# Tuning a nanobody against an archaeal Mrr domain

The target was a restriction endonuclease type IV Mrr domain-containing protein from unclassified Candidatus Bathyarchaeota.

Target sequence: MRPTGGQGIRHTLYELVSTYFRQRGYQIEEDPLLEGNSGIPHKFHLLIKKGNQQHLVKVLDWKRTVGVNMVINMDRASADVGFHNPIMTSEKFSGHAKAYANRRGVKLLTKLEIIRGLG

Starting nanobody, numbered sequentially along the chain: QVQLQESGGGLVQAGGSLRLTCALSERLSDDYVLGWFRQPPGKEREFVASLFLDDGRTHYTDSVKGRFTISRDNAENTLYLQMNSLKTEDTAVYYCAAWEEFGSDSAGPYFYWGQGTQVTVSS

The predicted pose of the binder on its target:
Amino acid sequence: MRPTGGQGIRHTLYELVSTYFRQRGYQIEEDPLLEGNSGIPHKFHLLIKKGNQQHLVKVLDWKRTVGVNMVINMDRASADVGFHNPIMTSEKFSGHAKAYANRRGVKLLTKLEIIRGLG
Amino acid sequence: QVQLQESGGGLVQAGGSLRLTCALSERLSDDYVLGWFRQPPGKEREFVASLFLDDGRTHYTDSVKGRFTISRDNAENTLYLQMNSLKTEDTAVYYCAAWEEFGSDSAGPYFYWGQGTQVTVSS
Repeated sequence: MRPTGGQGIRHTLYELVSTYFRQRGYQIEEDPLLEGNSGIPHKFHLLIKKGNQQHLVKVLDWKRTVGVNMVINMDRASADVGFHNPIMTSEKFSGHAKAYANRRGVKLLTKLEIIRGLG
Repeated sequence: QVQLQESGGGLVQAGGSLRLTCALSERLSDDYVLGWFRQPPGKEREFVASLFLDDGRTHYTDSVKGRFTISRDNAENTLYLQMNSLKTEDTAVYYCAAWEEFGSDSAGPYFYWGQGTQVTVSS
């Protein structure tokens, strides 16, 4: 009989994403709050760093499909604080979101891709 | 549409305090950020402070850190700005604002603004 609790530890998407990038040699700054060139503060979940690479990360831990407007907003927010090639993670992304991300250099990672990458 | 109304402005001597109040016409979801901006005479509107509704985190422009405190009353749909140790350079029209953290599906600006309240700090 398993101990009280019955199940193993459940990992949030945030925890999975954090582990995913740490295993790949990134240093992680959590919960960055950065003032944009527009004067608007922007909140992100991670700032990951490896060598000269720096990427802002937004983790959307929900079941609904992420649409293109969310990706546009992340692209704009990252640019406003002076970073390129932001990363978004979630369960799934729409076709329009993927197309925009590909054109703009926004990296989209699904939860499934993260889990597979953890091995 | 949410409507924002500021109050509490006025004339105060340097070193003094004021508390600004912003009444919101309706409760906003946790996707929103509440904040204060100000427009000094002859200058563009500038950010002062923000409060993120999803986690309660606050952020302040450097010139007001340690002197100003943003807070809210969850039950009354009211945002506050406590301004202490006021300086003549704090003289401005202060605006309450609300905007979506992630933005909306619309292409336009997502800010809701109050009409402003004048704060004048005399030496």

Every structure and effect described here was computed, and none was confirmed by experiment.

## 1. S50D

With S50D engineered into the binder, the target was predicted to find it a far looser partner. Ser50, in the binder's CDR2, had only grazed target Pro41, and the mutant could not be placed reliably on the target. Aspartate probably put a charge where it would have to shed water, beside a proline ring that offered nothing in return. The starting design remained the incumbent.

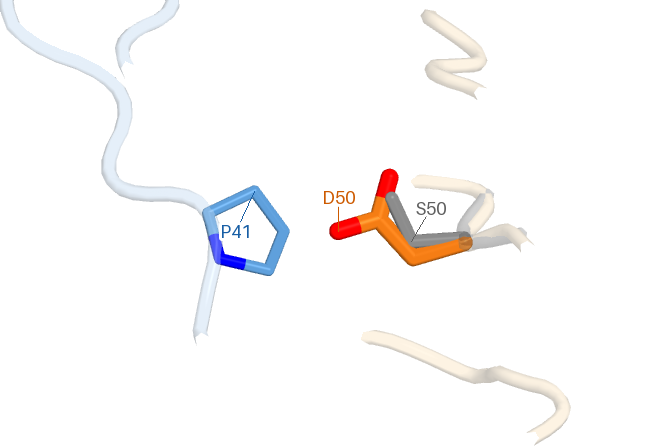
S50D is laid onto the earlier design's pose near target Pro41, with the old side chain in gray, the new one in orange and the target in blue. Throughout, dashed lines are the polar contacts of just the one model drawn; the text counts only contacts that most of the models share.

## 2. D54N and R57S

In the presence of D54N and R57S, predicted binding fell sharply. Both positions lay in CDR2, where Asp54 had formed a salt bridge with target Lys43. Binder Arg57 had hydrogen-bonded to the backbone of target Asp31 while resting against that residue and Lys43.

Asparagine kept roughly the shape of aspartate without its charge, and serine lacked arginine's reach. Either loss could have mattered, but the candidate gave no trustworthy complex and the effects could not be separated. Neither mutation was kept.

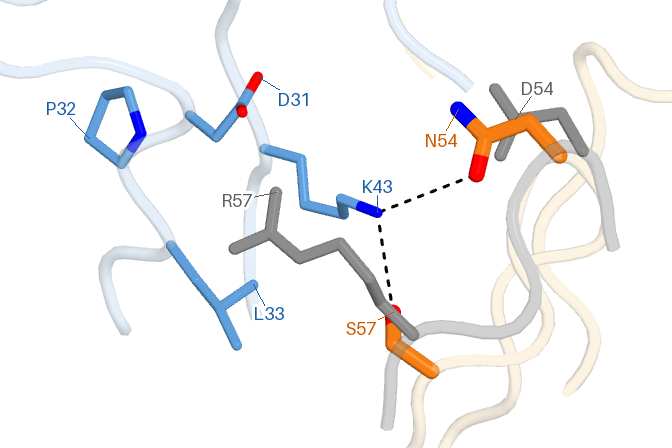
D54N and R57S are shown with target Asp31, Pro32, Leu33 and Lys43.

## 3. D55T and R57W

With D55T and R57W in place, the binder was predicted to underperform the incumbent by a wide margin. Asp55 of CDR2 had also paired with target Lys43, which neutral threonine could not do in the same way. Tryptophan replaced the flexible arginine that had reached the backbone of target Asp31 with a bulky, rigid ring. No dependable binding geometry emerged, so lost charge and poor fit were only plausible explanations. The pair was dropped.

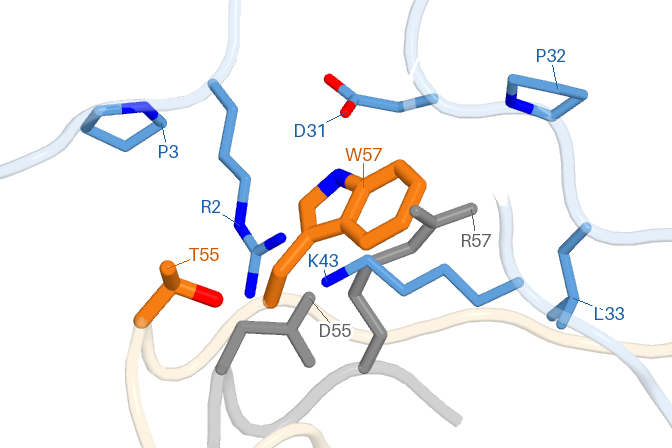
D55T and R57W appear among target residues including Asp31, Leu33 and Lys43.

## 4. F52S

F52S versus the incumbent came out as a large advantage to the incumbent in predicted binding. The ring of Phe52 in CDR2 had lain against target Leu33 and Lys43, and with serine there the binder's position became uncertain. This mutation came alone, so the loss could be assigned to it. A small polar group presumably could not cover the leucine and the hydrocarbon stem of the lysine. Phe52 stayed.

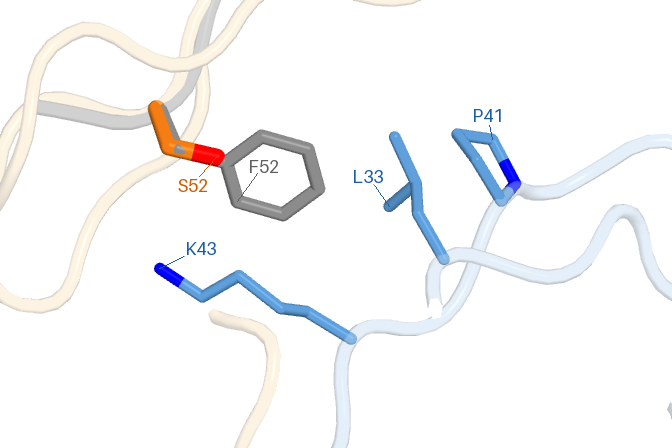
F52S is overlaid on the earlier design's pose beside target Leu33, Pro41 and Lys43.

## 5. G103P

Once G103P was built into the binder, the target was predicted to find it a far tighter partner. Gly103 in CDR3 had merely brushed target Asn73, a helix residue, whereas Pro103 hydrogen-bonded to it through its backbone. Other contacts appeared too: the backbone of binder Asp105 bonded to target Asn73, binder Ser106 settled against target Asn69, and binder Arg57 met target Leu33.

Trading the most flexible residue for the most constrained one may have held CDR3 in a shape that suited the helix. This candidate became the incumbent.

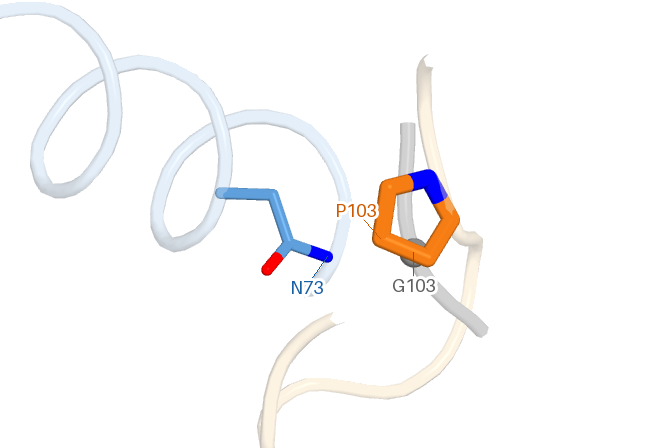
G103P is shown next to target Asn73.

## 6. S104E

In the presence of S104E, modelled binding appeared enhanced. Ser104 in CDR3 had contributed a backbone hydrogen bond to target Asn69. Glutamate preserved that bond, laid its longer side chain against target Trp62 and Met70, and formed a salt bridge with target Arg64. It seemed well matched to this mixed patch, with methylene groups for the nonpolar residues and a carboxylate for the arginine. S104E was carried forward alongside G103P.

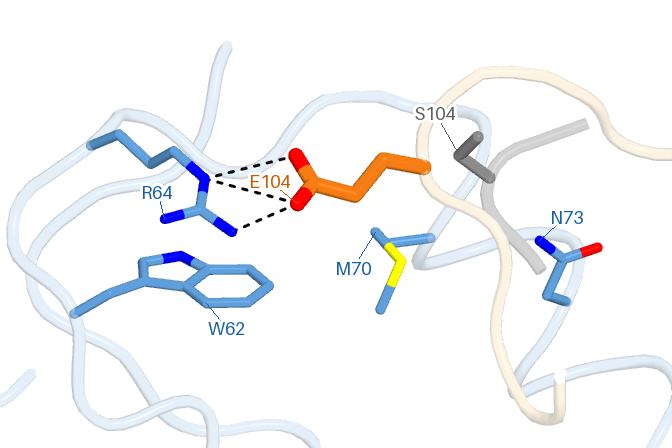
S104E is shown with target Trp62, Arg64, Met70 and Asn73.

## 7. H59Y

With H59Y in place, the binder roughly matched the incumbent in predicted binding. His59 in CDR2 had rested on target Leu33 and Pro41. Tyrosine did the same and added a hydrogen bond to target Glu35. Either ring apparently served, and the new bond may have been worth little more than the bonds to water it replaced. The incumbent kept His59.

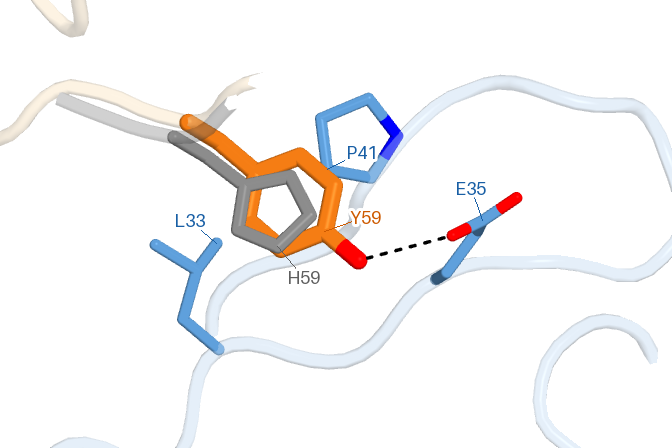
H59Y is shown beside target Leu33, Glu35 and Pro41.

## 8. F52L and D54S

Setting F52L and D54S against the incumbent gave the incumbent a large lead in computed binding. Binder Phe52 had by then been covering target Leu33, Pro41 and Lys43, with binder Asp54 holding the lysine's charge. Leucine was still hydrophobic but had no flat aromatic face, and serine could not form a salt bridge.

The candidate had no convincing placement on the target and was discarded. Because the mutations came together, it remained unknown whether leucine alone would have been tolerated.

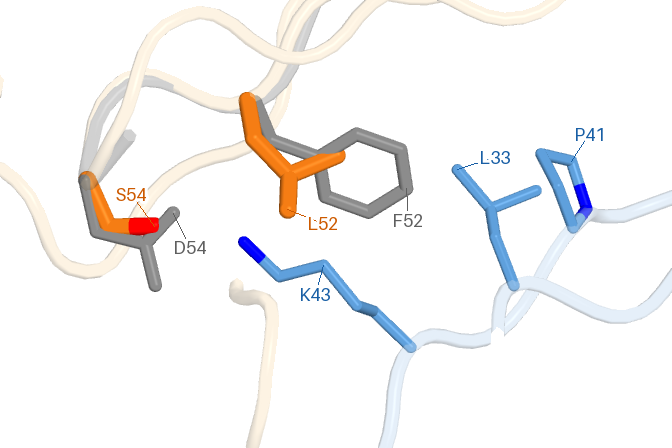
F52L and D54S are laid onto the earlier design's pose with target Leu33, Pro41 and Lys43.

## 9. E101A

When E101A was introduced, the binder became a far looser predicted partner for the target. Glu101 in CDR3 had hydrogen-bonded to the backbone of target Lys43, while alanine made no lasting contact with the target. A methyl group had neither the length nor the polarity for that job. The size of the loss suggested that the glutamate helped fasten CDR3 to the target strand, and Glu101 was retained.

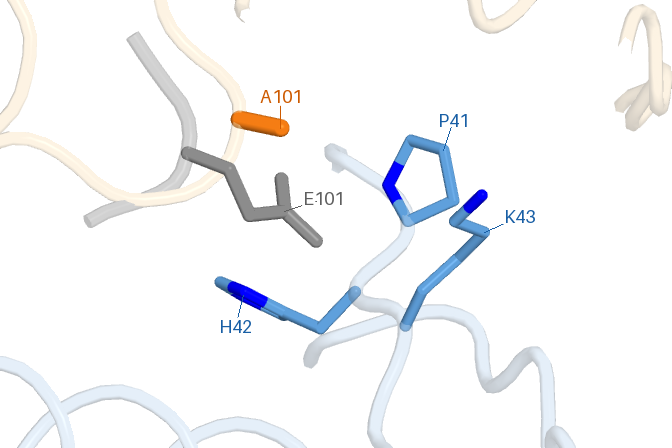
E101A is shown near target Pro41, His42 and Lys43.

## 10. E104W

In the presence of E104W, computed binding appeared diminished. Tryptophan at this CDR3 position still lay against target Trp62 and Met70 and also leaned on target Arg64. However, the salt bridge to that arginine and the backbone hydrogen bond to target Asn69 were gone. The added nonpolar surface apparently did not repay those polar interactions, so Glu104 stayed.

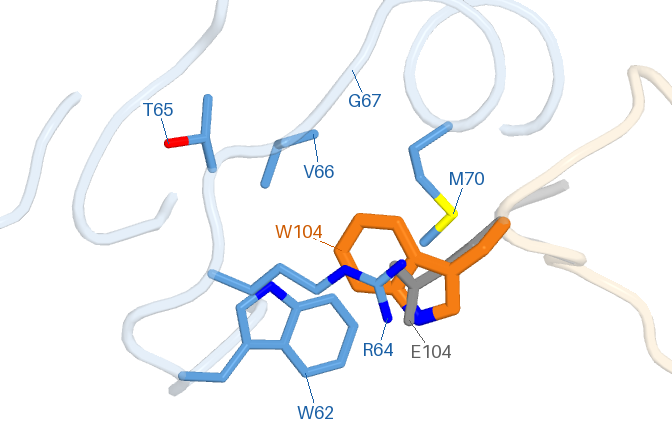
E104W appears among target residues including Trp62, Arg64 and Met70.

## 11. S50Y

With S50Y in place, the binder fell far short of the incumbent in predicted binding. The small CDR2 serine had only skimmed target Pro41, and the tyrosine variant yielded no reliable complex. Tyrosine was neutral, so charge could not explain both this result and that of S50D. A shared explanation was that the site had little room for anything larger than serine, although the contacts did not establish that. The mutation was dropped.

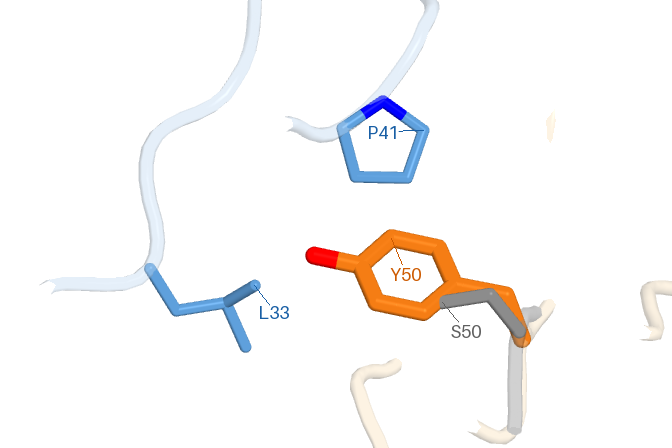
S50Y is shown with target Leu33 and Pro41.

## 12. D54R and D55S

D54R with D55S, compared with the incumbent, left the predicted advantage heavily with the incumbent. The mutations removed the CDR2 carboxylates that had paired with target Lys43, and arginine brought a positive charge to where it might repel the lysine. That was a reasonable explanation, but the binder's orientation was too uncertain to check it or to divide the blame. Both aspartates were kept.

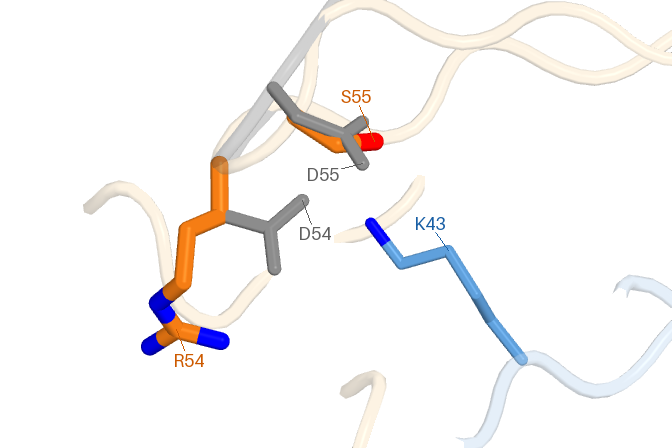
D54R and D55S are overlaid on the earlier design's pose next to target Lys43.

## 13. D54P

With D54P engineered in, the target was expected to find the binder a much looser partner. Proline made only glancing contact with target Lys43, where the CDR2 aspartate had formed a salt bridge. The binder also shifted: its Asp55 lost the bridge to that lysine, and its Phe52 came away from target Leu33 and Pro41. New packing between binder Glu104 and target Arg64 did not compensate.

This isolated position 54 as sensitive, though proline could have acted by bending the loop as well as by removing the charge. The incumbent stood.

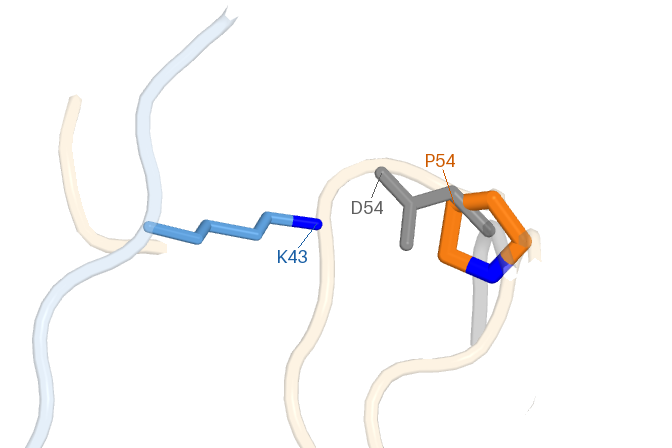
D54P is shown near target Lys43, with the old binder laid onto the new pose.

## 14. P103L and E104T

In the presence of P103L and E104T, predicted binding was greatly diminished. Binder Pro103 had nestled against target Asn73 and bonded to it through its backbone, but in a shifted complex Leu103 only brushed target Ile40, His42 and Asn73. Binder Thr104 ended up against target Asp80, without glutamate's contacts to target Trp62, Arg64, Asn69 and Met70. Binder Arg57 gained packing on target Lys43.

Losing the loop's stiffness, its charged anchor or both could have dislodged CDR3. Neither mutation went forward.

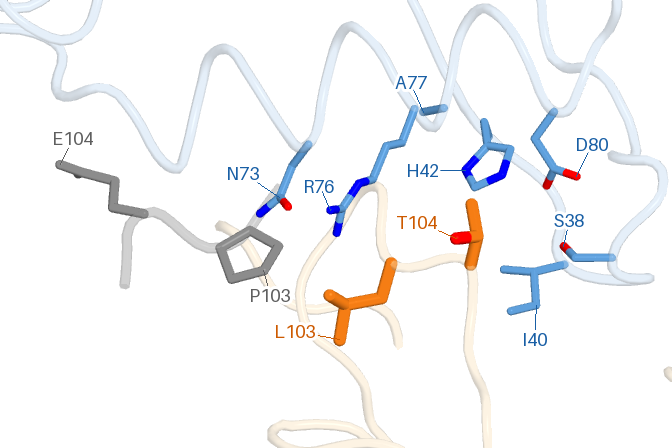
P103L and E104T are shown with target residues including Ile40, His42, Asn73 and Asp80, with the old binder laid onto the new pose.

## 15. F52G and R57L

Carrying F52G and R57L, the binder was predicted to trail the incumbent badly. Glycine removed the CDR2 ring that had covered target Leu33, Pro41 and Lys43. Leucine might have imitated binder Arg57's packing on target Leu33, but its side chain could not hydrogen-bond to the backbone of target Asp31. No credible bound arrangement emerged, and the candidate was set aside. The result agreed with F52S but said little about R57L alone.

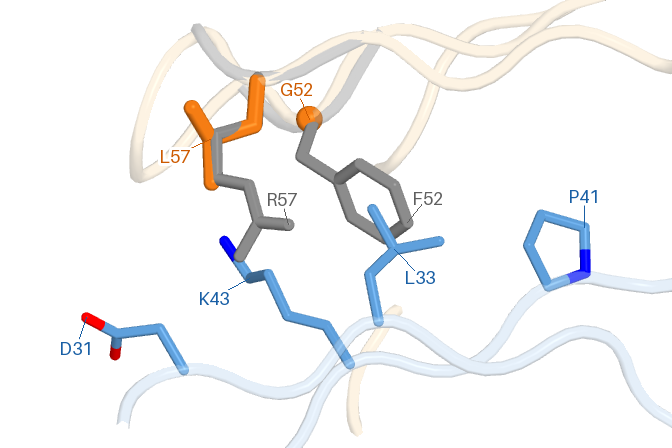
F52G and R57L are laid onto the earlier design's pose with target Asp31, Leu33, Pro41 and Lys43.

## 16. T58M

T58M versus the incumbent was essentially a tie in predicted binding. Thr58 in CDR2 had been in marginal contact with target Leu33, and methionine found no consistent partner. Although its neighbors on both sides engaged the target, this side chain probably pointed mostly away from it. The incumbent was unchanged.

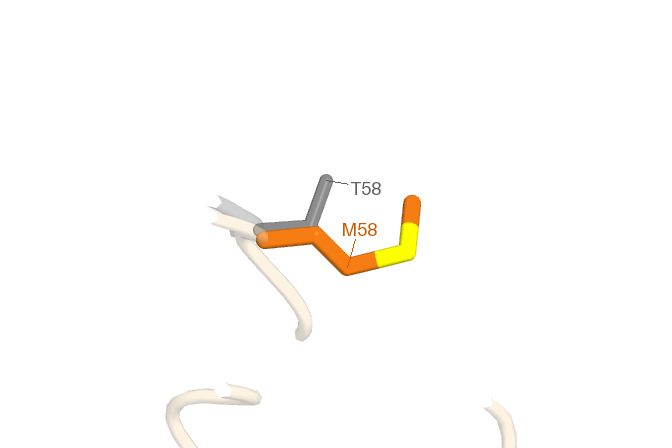
T58M is shown with no target residue close enough to be drawn.

## 17. E100L and A107G

With E100L and A107G engineered into CDR3, the target was predicted to find the binder a tighter partner. Neither glutamate nor leucine at position 100 made a persistent target contact. Binder Ala107 had rested on target Ile72 and made a backbone hydrogen bond to target Arg76. Glycine gave up the packing, kept that bond and added a backbone bond to target Asn69.

Removing the methyl group may have let the loop fit the helix more closely, while E100L could have acted indirectly through loop shape or charge. Neither was tested alone, so the credit belonged to the pair, and both were kept.

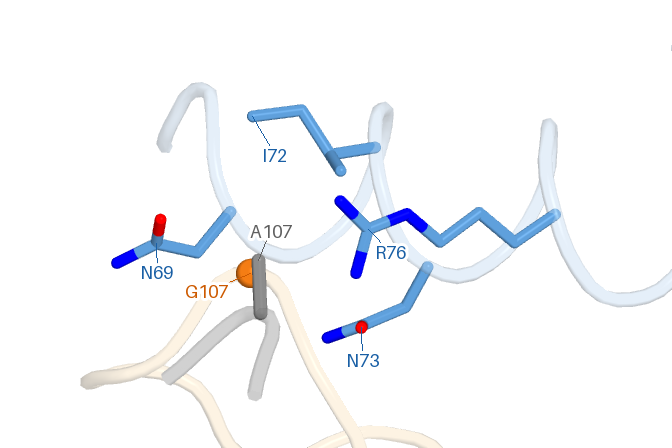
A107G is shown with target Asn69, Ile72, Asn73 and Arg76.

## The resulting design

The best design overall carried E100L, G103P, S104E and A107G. It was predicted to bind far better than the starting nanobody, and its interface was modelled with confidence.

Final sequence: QVQLQESGGGLVQAGGSLRLTCALSERLSDDYVLGWFRQPPGKEREFVASLFLDDGRTHYTDSVKGRFTISRDNAENTLYLQMNSLKTEDTAVYYCAAWLEFPEDSGGPYFYWGQGTQVTVSS

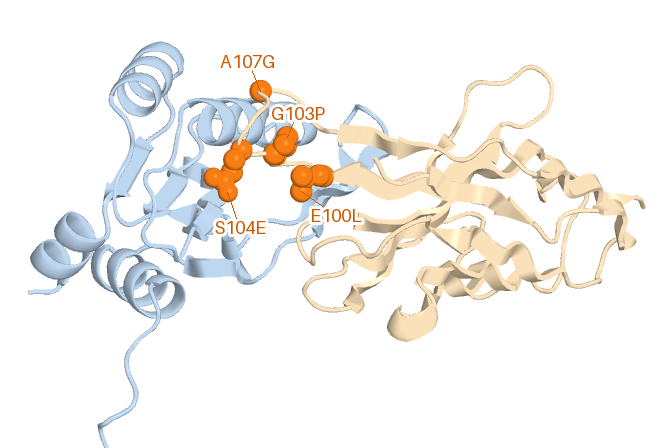
The whole final complex is shown with the target in pale blue, the binder in pale orange and the side chains that differ from the start as orange spheres.

## What this target wanted from a binder

Along the target's strands, the predictions favored the original CDR2 chemistry: an aromatic Phe52 over target Leu33, Pro41 and Lys43, acidic Asp54 and Asp55 beside the lysine, and Arg57 reaching the backbone of target Asp31. The evidence for binder Asp55 and Arg57 was less direct, since they changed only in pairs with other mutations. Binder position 59 accepted either histidine or tyrosine. Binder Phe37, Trp99 and Phe111 covered target Ile40, and binder Phe47 covered target Pro41, but these aromatics were never varied.

In CDR3, the predictions favored a long polar side chain at 101, where glutamate finally bonded to target His42, along with proline at 103 and a glutamate at 104 that could pair with target Arg64. Leu100 and Gly107 were favored together. The loop presented its backbone to target Asn69, Asn73 and Arg76, while its untested Phe102 lay against target Lys58, Met70, Asn73 and Met74.

The predictions argued against putting a charged or bulky residue at binder position 50, shrinking binder Phe52 or Glu101, stripping the acids that faced target Lys43, or trading the charge of binder Glu104 for bulk. They favored preserving the grip on the strands while shaping CDR3 to fit the helix and its neighboring loop.